The target is a sulfur transfer protein from Ralstonia.

Target sequence: MARTLRRARIARTCFAMTLNVTLNDLSLALPAGSTLADAIAFVTTTAAPQLQIAPPFAASVNGDFVPKARHAQHALRSGDRIALVQPVVGG

Starting nanobody, numbered sequentially along the chain: QVQLVETGGGLVQPGGSLRLSCTASGFTVSGYFMTWYRQAPGKQRELVAVIRLPEDSGNYTDSVRGRFTISRDNTKNMVYLQMNSLKPEDTAVYYCNVLGSDSWGQGTQVTVSS

A model of the two together, with the target as the first chain:
Amino acid sequence: MARTLRRARIARTCFAMTLNVTLNDLSLALPAGSTLADAIAFVTTTAAPQLQIAPPFAASVNGDFVPKARHAQHALRSGDRIALVQPVVGG
Amino acid sequence: QVQLVETGGGLVQPGGSLRLSCTASGFTVSGYFMTWYRQAPGKQRELVAVIRLPEDSGNYTDSVRGRFTISRDNTKNMVYLQMNSLKPEDTAVYYCNVLGSDSWGQGTQVTVSS
Repeated sequence: MARTLRRARIARTCFAMTLNVTLNDLSLALPAGSTLADAIAFVTTTAAPQLQIAPPFAASVNGDFVPKARHAQHALRSGDRIALVQPVVGG
Repeated sequence: QVQLVETGGGLVQPGGSLRLSCTASGFTVSGYFMTWYRQAPGKQRELVAVIRLPEDSGNYTDSVRGRFTISRDNTKNMVYLQMNSLKPEDTAVYYCNVLGSDSWGQGTQVTVSS
């Protein structure tokens, strides 16, 4: 009876327009739908000195490595933790 | 000094259109996620539109999607909000900003009324 109607009253999930992530020690606000590639491009443009590393980067999200070929397809979610590191390359 | 100045507001009838402009000085808009917010009387300021990089597409709140378009002209260091099919509930002071900033200009008043 009334209990079923109360469950049906659960509001629609609001569409978020932005998301918040961390990248190394930077807090970033990004548009919803941003990918790992978008985050890397943004910090390279706006915060490169604070990164103290140069492309190419090795990147992980929440501890999971993401190959460069997948950066543009890796959708971010609010709360994601991105780590960029300089890959170790033998001479 | 960083400054954003909003212009282009005015009185318009329902169904009409306005284009708001935001002139930036002290930084370049091309590297940032630029936004438009609005604040109706007695209400909290709400995010209306966010421009995205690199293709200058936008995210919009549901109430304006399909009617408003955010865009930018990097050569003039300006951001725009094209507002079509205006409704009385769009009446507000409109502000542009950088996503994540808490510094606000004076805004520009938009009034939609018959």

All structures and binding outcomes described here come from computational prediction, and none has been measured.

## Candidate 1: position 57

Substituting S to R at position 57, in the binder's CDR2, is predicted to destabilize the complex severely. S57 has no lasting contact with the target, and the arginine variant cannot be placed reliably, so contacts do not explain the loss. The starting design remains the reference, the best design so far, on which each candidate is built and against which it is judged.

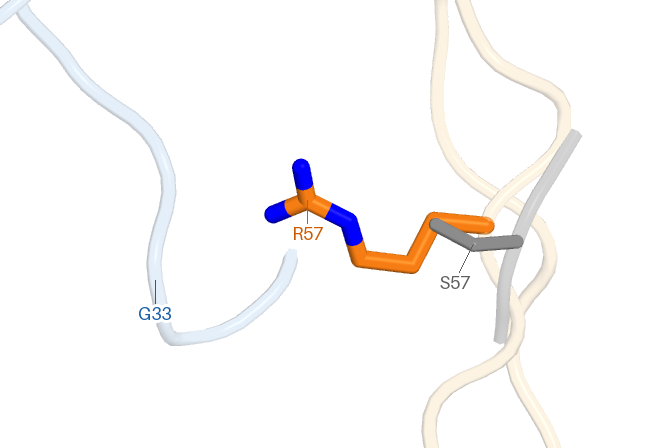
S to R at position 57, overlaid on the earlier pose near target G33, with the old side chain gray, the new one orange and target residues blue. Each close-up shows one of several predicted models, with close polar atoms joined by dashes; the description keeps to bonds found in a majority of the models.

## Candidate 2: positions 52, 55 and 99

This candidate combines R to F at position 52 and E to S at position 55, both in CDR2, with L to F at position 99 in CDR3, and it comes out ahead in the prediction. Binder R52 touches only target P31, whereas F52 also covers G33, S34 and D38. Binder F99 keeps the leucine's contacts with target T18 and L30 and exchanges A29 for P31. Position 55 makes no persistent contact in either form.

Binder L53 gains a backbone hydrogen bond to target D38 and settles against A41 and F42, while binder N59 loses its hydrogen bonds to the target backbone at M17 and A32. Flat aromatic rings plausibly suit the surface around target P31, although this comparison cannot apportion the credit. The candidate becomes the reference, with all three substitutions.

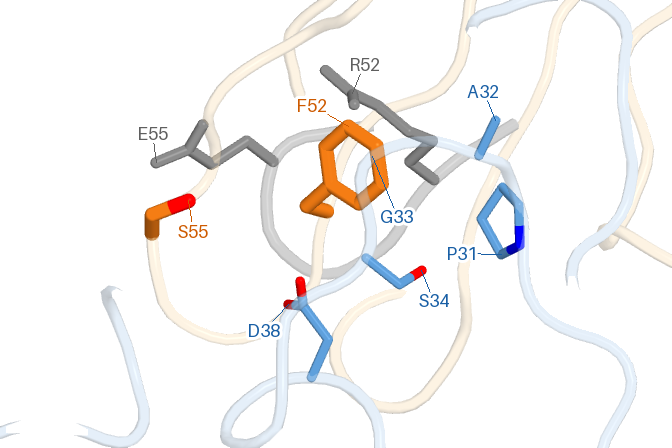
R to F at position 52 and E to S at position 55, with target P31, A32, G33, S34 and D38.

## Candidate 3: position 32

In CDR1, Y to N at position 32 is predicted to be harmless, with no clear gain. The tyrosine rests against target T46, while the smaller asparagine only grazes F42 and T46. Binder F52 also picks up target A32. The tyrosine contact appears dispensable, but the substitution is not kept.

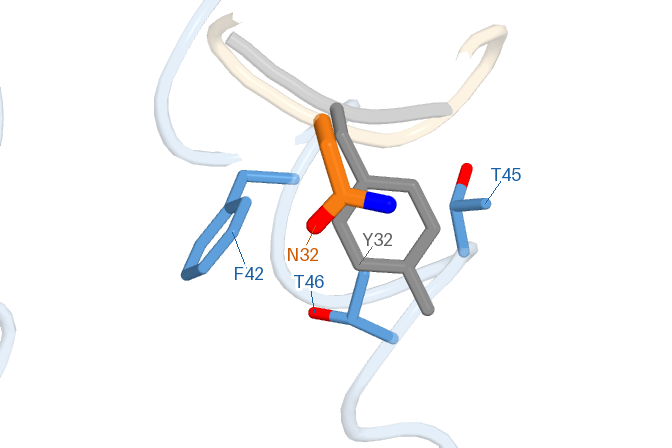
Y to N at position 32, with target F42, T45 and T46.

## Candidate 4: position 99

With F to M at position 99, the design falls far behind in the prediction. Binder F99 lies across the target's strand residues T18, L30 and P31, and the methionine variant has no dependable binding mode. Methionine is hydrophobic but flexible, which suggests that this patch needs a broad, rigid face. The reference keeps F99.

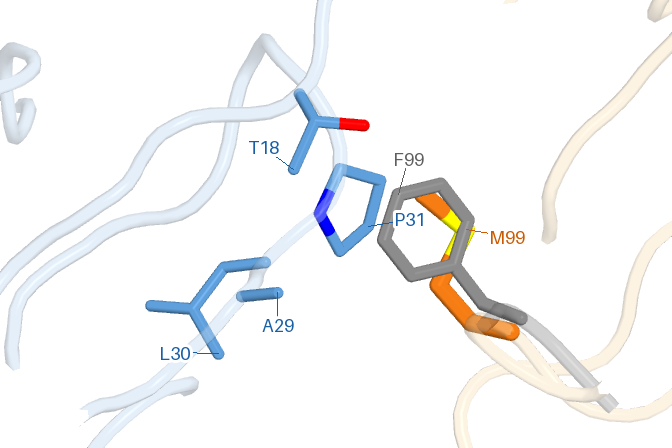
F to M at position 99, overlaid on the earlier pose beside target T18, A29, L30 and P31.

## Candidate 5: position 53

L to P at position 53, in CDR2, is predicted to be very harmful and is discarded. Binder L53 hydrogen bonds through its backbone to target D38, and its side chain meets the helical residues A41 and F42. The proline variant cannot be positioned with confidence. Proline lacks the amide hydrogen that a backbone would donate to aspartate, and it also constrains the loop; either could account for the loss.

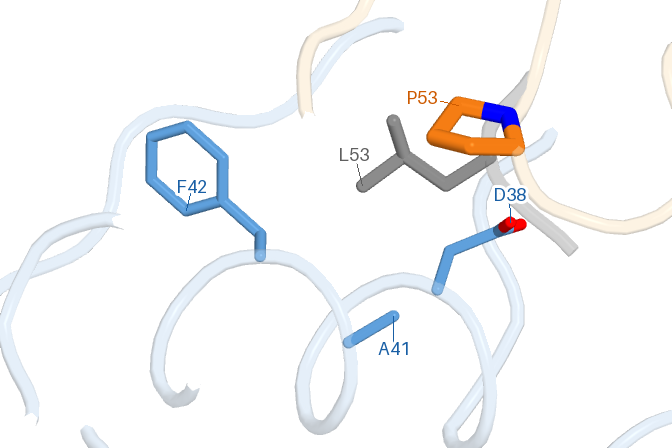
L to P at position 53, overlaid on the earlier pose beside target D38, A41 and F42.

## Candidate 6: position 99

Reverting F to L at position 99 is predicted to destabilize the complex strongly. The phenylalanine's contacts with target T18, L30 and P31 give way to an uncertain placement, even though leucine reaches this patch in the starting design. This isolates one substitution from candidate 2: with F52 and S55 present, the binder appears to depend on the ring at position 99, which stays.

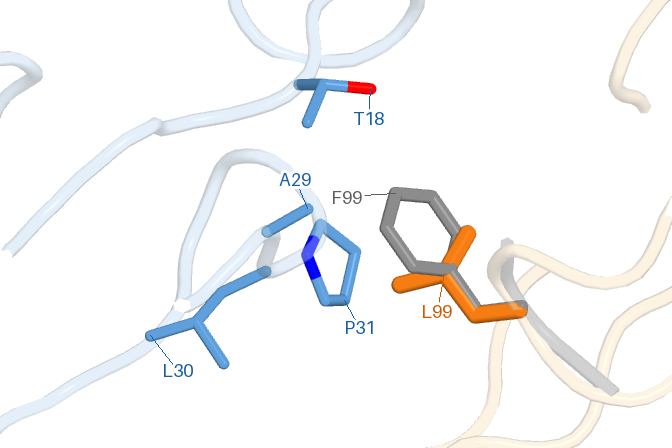
F to L at position 99, overlaid on the earlier pose beside target T18, A29, L30 and P31.

## Candidate 7: position 99

F to V at position 99 comes out far behind in the prediction, and no reliable arrangement of the complex emerges. The short, branched valine probably cannot span target T18, L30 and P31 as phenylalanine does. Together with methionine and leucine, it indicates that hydrophobicity alone is insufficient here. The reference is unchanged.

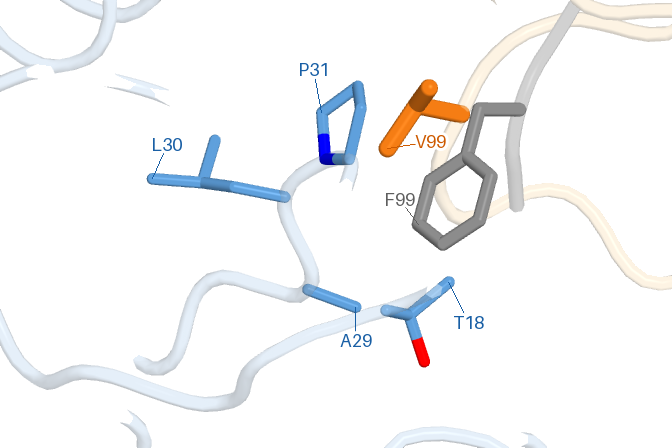
F to V at position 99, with target T18, A29, L30 and P31.

## Candidate 8: positions 32 and 54

Pairing Y to N at position 32 with P to G at position 54, in CDR2, leaves the design about level in the prediction. Binder N32 gives up the tyrosine's contact with target T46. Binder P54 sits against target A37 and D38, whereas G54 forms a backbone hydrogen bond to D38, using an amide hydrogen that proline lacks. That bond may offset the lost packing. Neither substitution is adopted from this candidate.

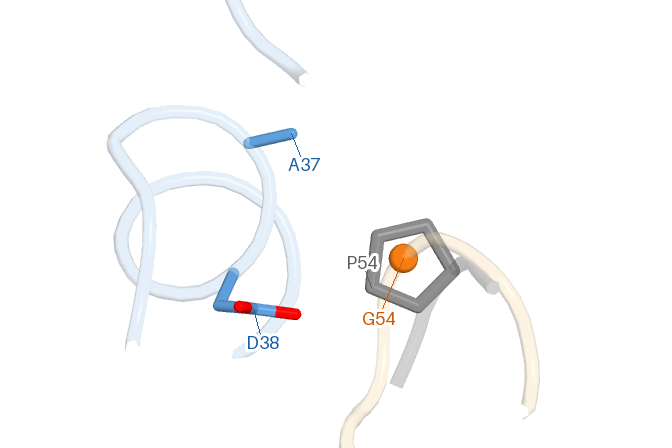
P to G at position 54, with target A37 and D38.

## Candidate 9: positions 31, 32 and 53

Together, G to N at position 31 in CDR1, Y to N at position 32 and L to P at position 53 are predicted to be highly harmful. In the reference, binder G31 skims target F42, T45 and T46, Y32 meets T46, and L53 engages D38, A41 and F42. The variant has no trustworthy placement and is dropped. P53 causes a comparable loss alone and could suffice to explain this one, leaving the effect of N31 unknown.

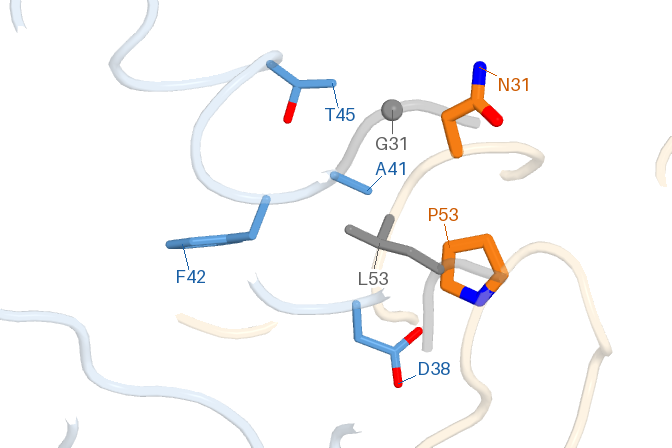
L to P at position 53 and G to N at position 31, with target D38, A41, F42 and T45.

## Candidate 10: positions 32 and 52

Y to Q at position 32 with F to N at position 52 is predicted to destabilize the complex greatly. Binder Y32 contacts only target T46, while F52 covers P31, G33, S34 and D38; after substitution, the binder's position is uncertain. Because position 32 tolerates asparagine, losing the ring at position 52 is the likelier cause, though neither change is tested alone. Both are discarded.

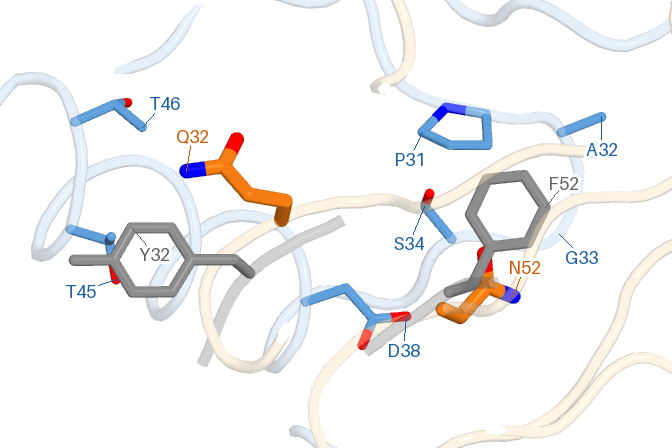
F to N at position 52 and Y to Q at position 32, with target P31 to S34, D38, T45 and T46.

## Candidate 11: position 31

The substitution G to D at position 31 comes out behind in the prediction. The glycine lightly touches target F42, T45 and T46, whereas the aspartate presses against T45. Binder F52 gains contact with target A32, and binder N59 hydrogen bonds to that residue's backbone. These additions do not explain the decline, which may reflect the cost of partly burying a charge or of losing glycine's flexibility. G31 is retained.

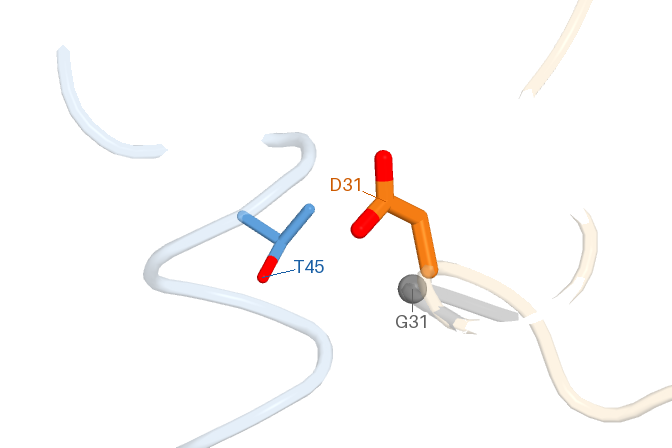
G to D at position 31, with target T45.

## Candidate 12: positions 53, 54 and 59

Three CDR2 substitutions, L to F at position 53, P to L at position 54 and N to A at position 59, are jointly predicted to be very harmful. Binder F53 still touches target A41 but loses F42 and the backbone hydrogen bond to D38. L54 meets target A37 and D38, as the proline does. Binder N59 lies against target F15, while A59 only brushes M17 and A32. A poorer fit to the helix and the loss of F15 may both contribute. The reference stands.

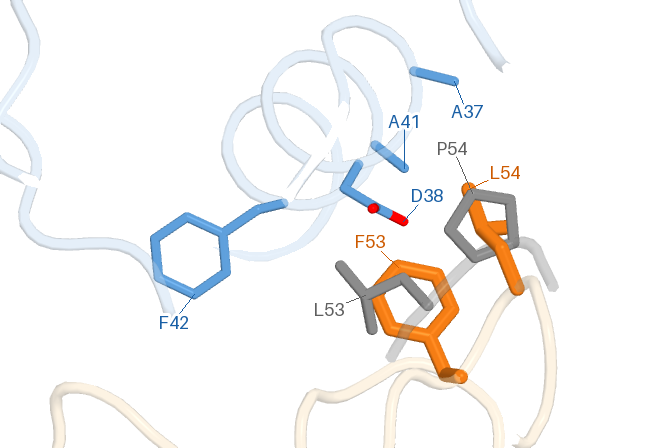
L to F at position 53 and P to L at position 54, with target A37, D38, A41 and F42.

## Candidate 13: positions 31, 53 and 54

Combining G to T at position 31, L to R at position 53 and P to G at position 54 puts the design far behind in the prediction. Binder T31 and G54 hold no stable contacts, and R53 only glances off target D38 and A41, losing the leucine's hydrogen bond and its contact with F42. The binder shifts, separating its Y32 from target T46, its F33 from L30 and its F52 from S34. A long, charged side chain may be ill suited to the nonpolar A41 and F42, but its effect is not isolated. Nothing is carried forward.

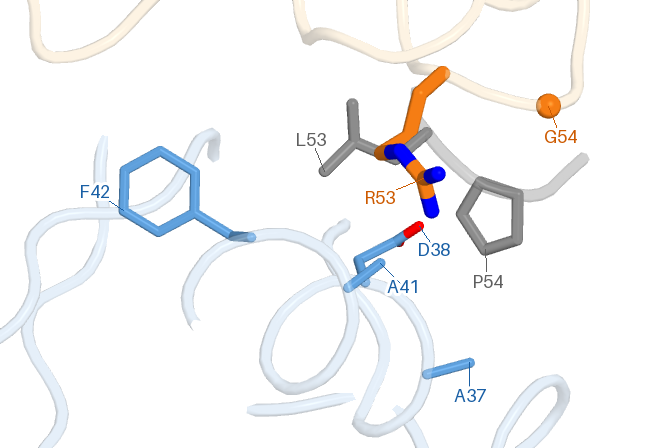
L to R at position 53 and P to G at position 54, with target A37, D38, A41 and F42.

## Candidate 14: positions 54 and 57

P to G at position 54 together with S to R at position 57 is predicted to stabilize the complex. Binder G54 gives up the proline's contacts with target A37 and D38. Where S57 has no regular partner, R57 forms a salt bridge with target D38 and a hydrogen bond to the backbone of G33.

The same arginine is predicted to be very harmful in candidate 1, so its value depends on context. Glycine may free the loop to position it, or the substitutions from candidate 2 may prepare the site; the comparisons do not distinguish these explanations. This candidate becomes the reference.

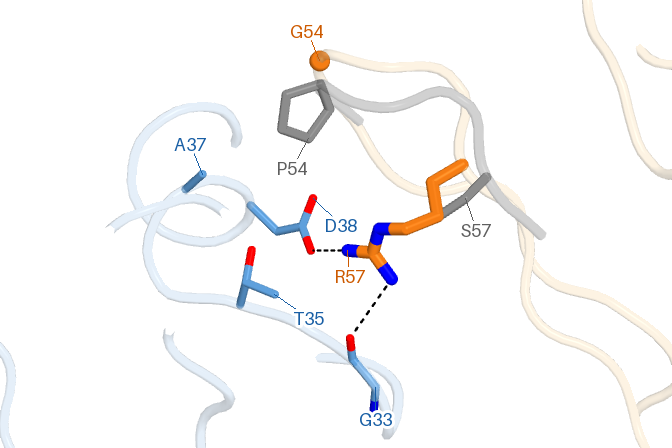
S to R at position 57 and P to G at position 54, with target G33, T35, A37 and D38.

## Candidate 15: positions 31, 52 and 57

A large destabilization of the complex is predicted for G to P at position 31, F to L at position 52 and R to Y at position 57, and the binder can no longer be placed convincingly. The substitutions stiffen CDR1 where it skims the target helix, remove the ring covering target P31, G33, S34 and D38, and eliminate the charge that pairs with D38. Any of these could be responsible, and none is kept.

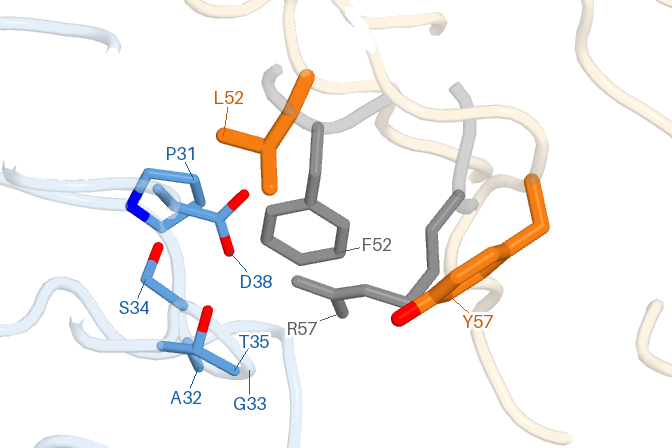
F to L at position 52 and R to Y at position 57, overlaid on the earlier pose beside target P31 to T35 and D38.

## Candidate 16: position 52

F to Y at position 52 is predicted to be helpful. The tyrosine preserves the phenylalanine's contacts with target P31, G33, S34 and D38, adds A32, and hydrogen bonds to the A32 backbone. The gain probably comes from keeping the ring in place while offering a hydroxyl to the exposed backbone of this target loop. The design with Y52 becomes the reference.

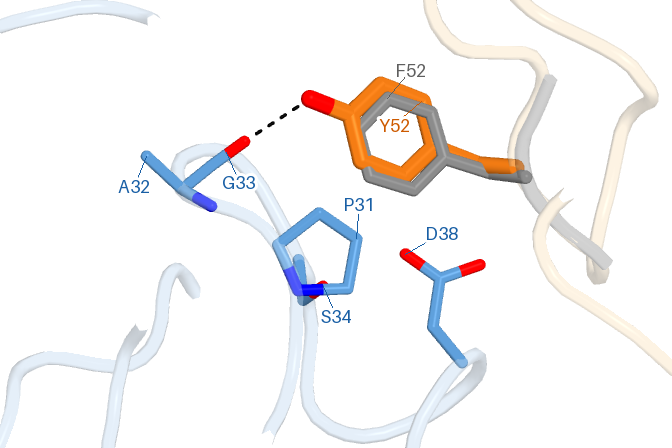
F to Y at position 52, with target P31, A32, G33, S34 and D38.

## Candidate 17: position 33

In CDR1, F to Y at position 33 comes out behind in the prediction. Both rings contact target L30, P31, D38 and F42, and the tyrosine adds a hydrogen bond to S34, while the binder's framework residue L47 loses target A16. In this largely hydrophobic site, the new bond may not repay the cost of burying a hydroxyl or nudging the binder. F33 stays.

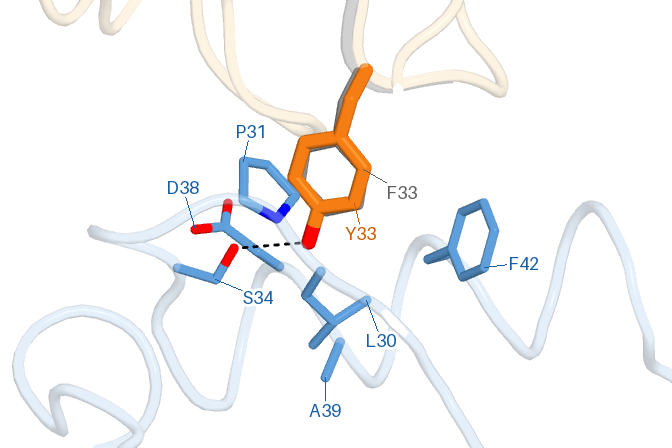
F to Y at position 33, with target L30, P31, S34, D38, A39 and F42.

## Candidate 18: positions 53 and 59

L to W at position 53 with N to E at position 59 is predicted to be severely harmful, and the variant finds no credible binding mode. Tryptophan may be too bulky for the leucine's place against target D38, A41 and F42, and glutamate introduces a charge where asparagine meets target F15. Their effects cannot be separated, and the reference is retained.

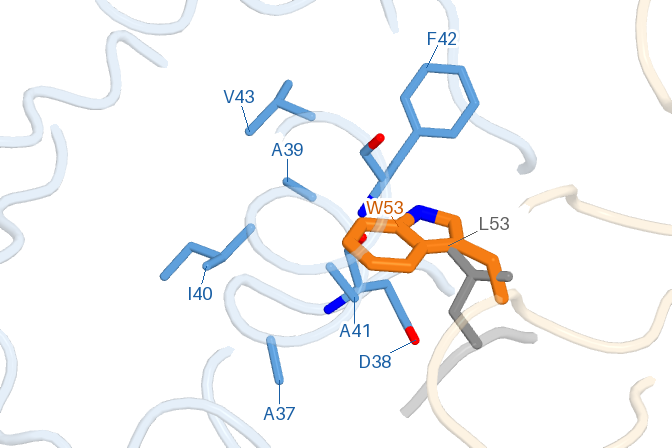
L to W at position 53, overlaid on the earlier pose beside target residues A37 to V43.

## Final design and target preferences

The best design is candidate 16, which carries Y52, G54, S55, R57 and F99. It comes out far ahead of the starting nanobody in the prediction, and its interface is modelled with confidence.

Final sequence: QVQLVETGGGLVQPGGSLRLSCTASGFTVSGYFMTWYRQAPGKQRELVAVIYLGSDRGNYTDSVRGRFTISRDNTKNMVYLQMNSLKPEDTAVYYCNVFGSDSWGQGTQVTVSS

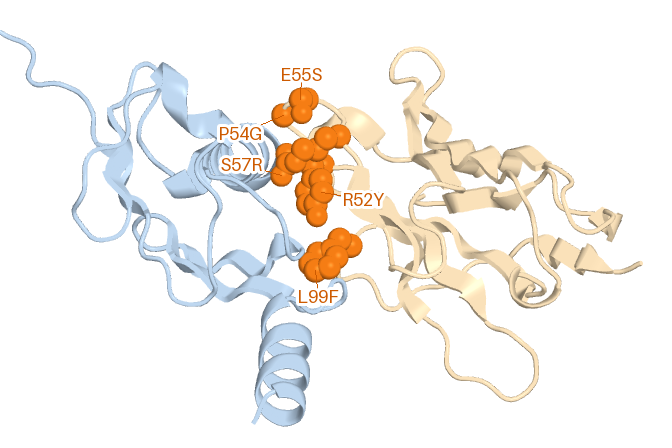
The whole final complex, with the target pale blue, the binder pale orange and side chains that differ from the start as orange spheres.

The predictions favor aromatic binder residues around target P31. Phenylalanine suits position 99, against T18, L30 and P31, and position 33, against L30, P31, D38 and F42. Tyrosine is preferred at position 52, where it also bonds to the A32 backbone.

Target D38 is the polar anchor. In the final model it receives backbone hydrogen bonds from binder L53 and G54 and a salt bridge from R57, an arginine favored only in the company of G54 and the earlier substitutions. Leucine at position 53 fits target A41 and F42, and every candidate that replaces it falls far behind, although only proline is tested alone. Binder L47, V50, N59 and T61 gather around target F15, but their individual importance is untested. Position 32 tolerates asparagine.

The predictions disfavor methionine, leucine or valine at position 99, proline at position 53, aspartate at position 31 and tyrosine at position 33. Combinations that remove the ring at position 52 also fare poorly. An added hydrogen bond is no guarantee of a gain, and the predictions favor one that leaves the surrounding packing intact.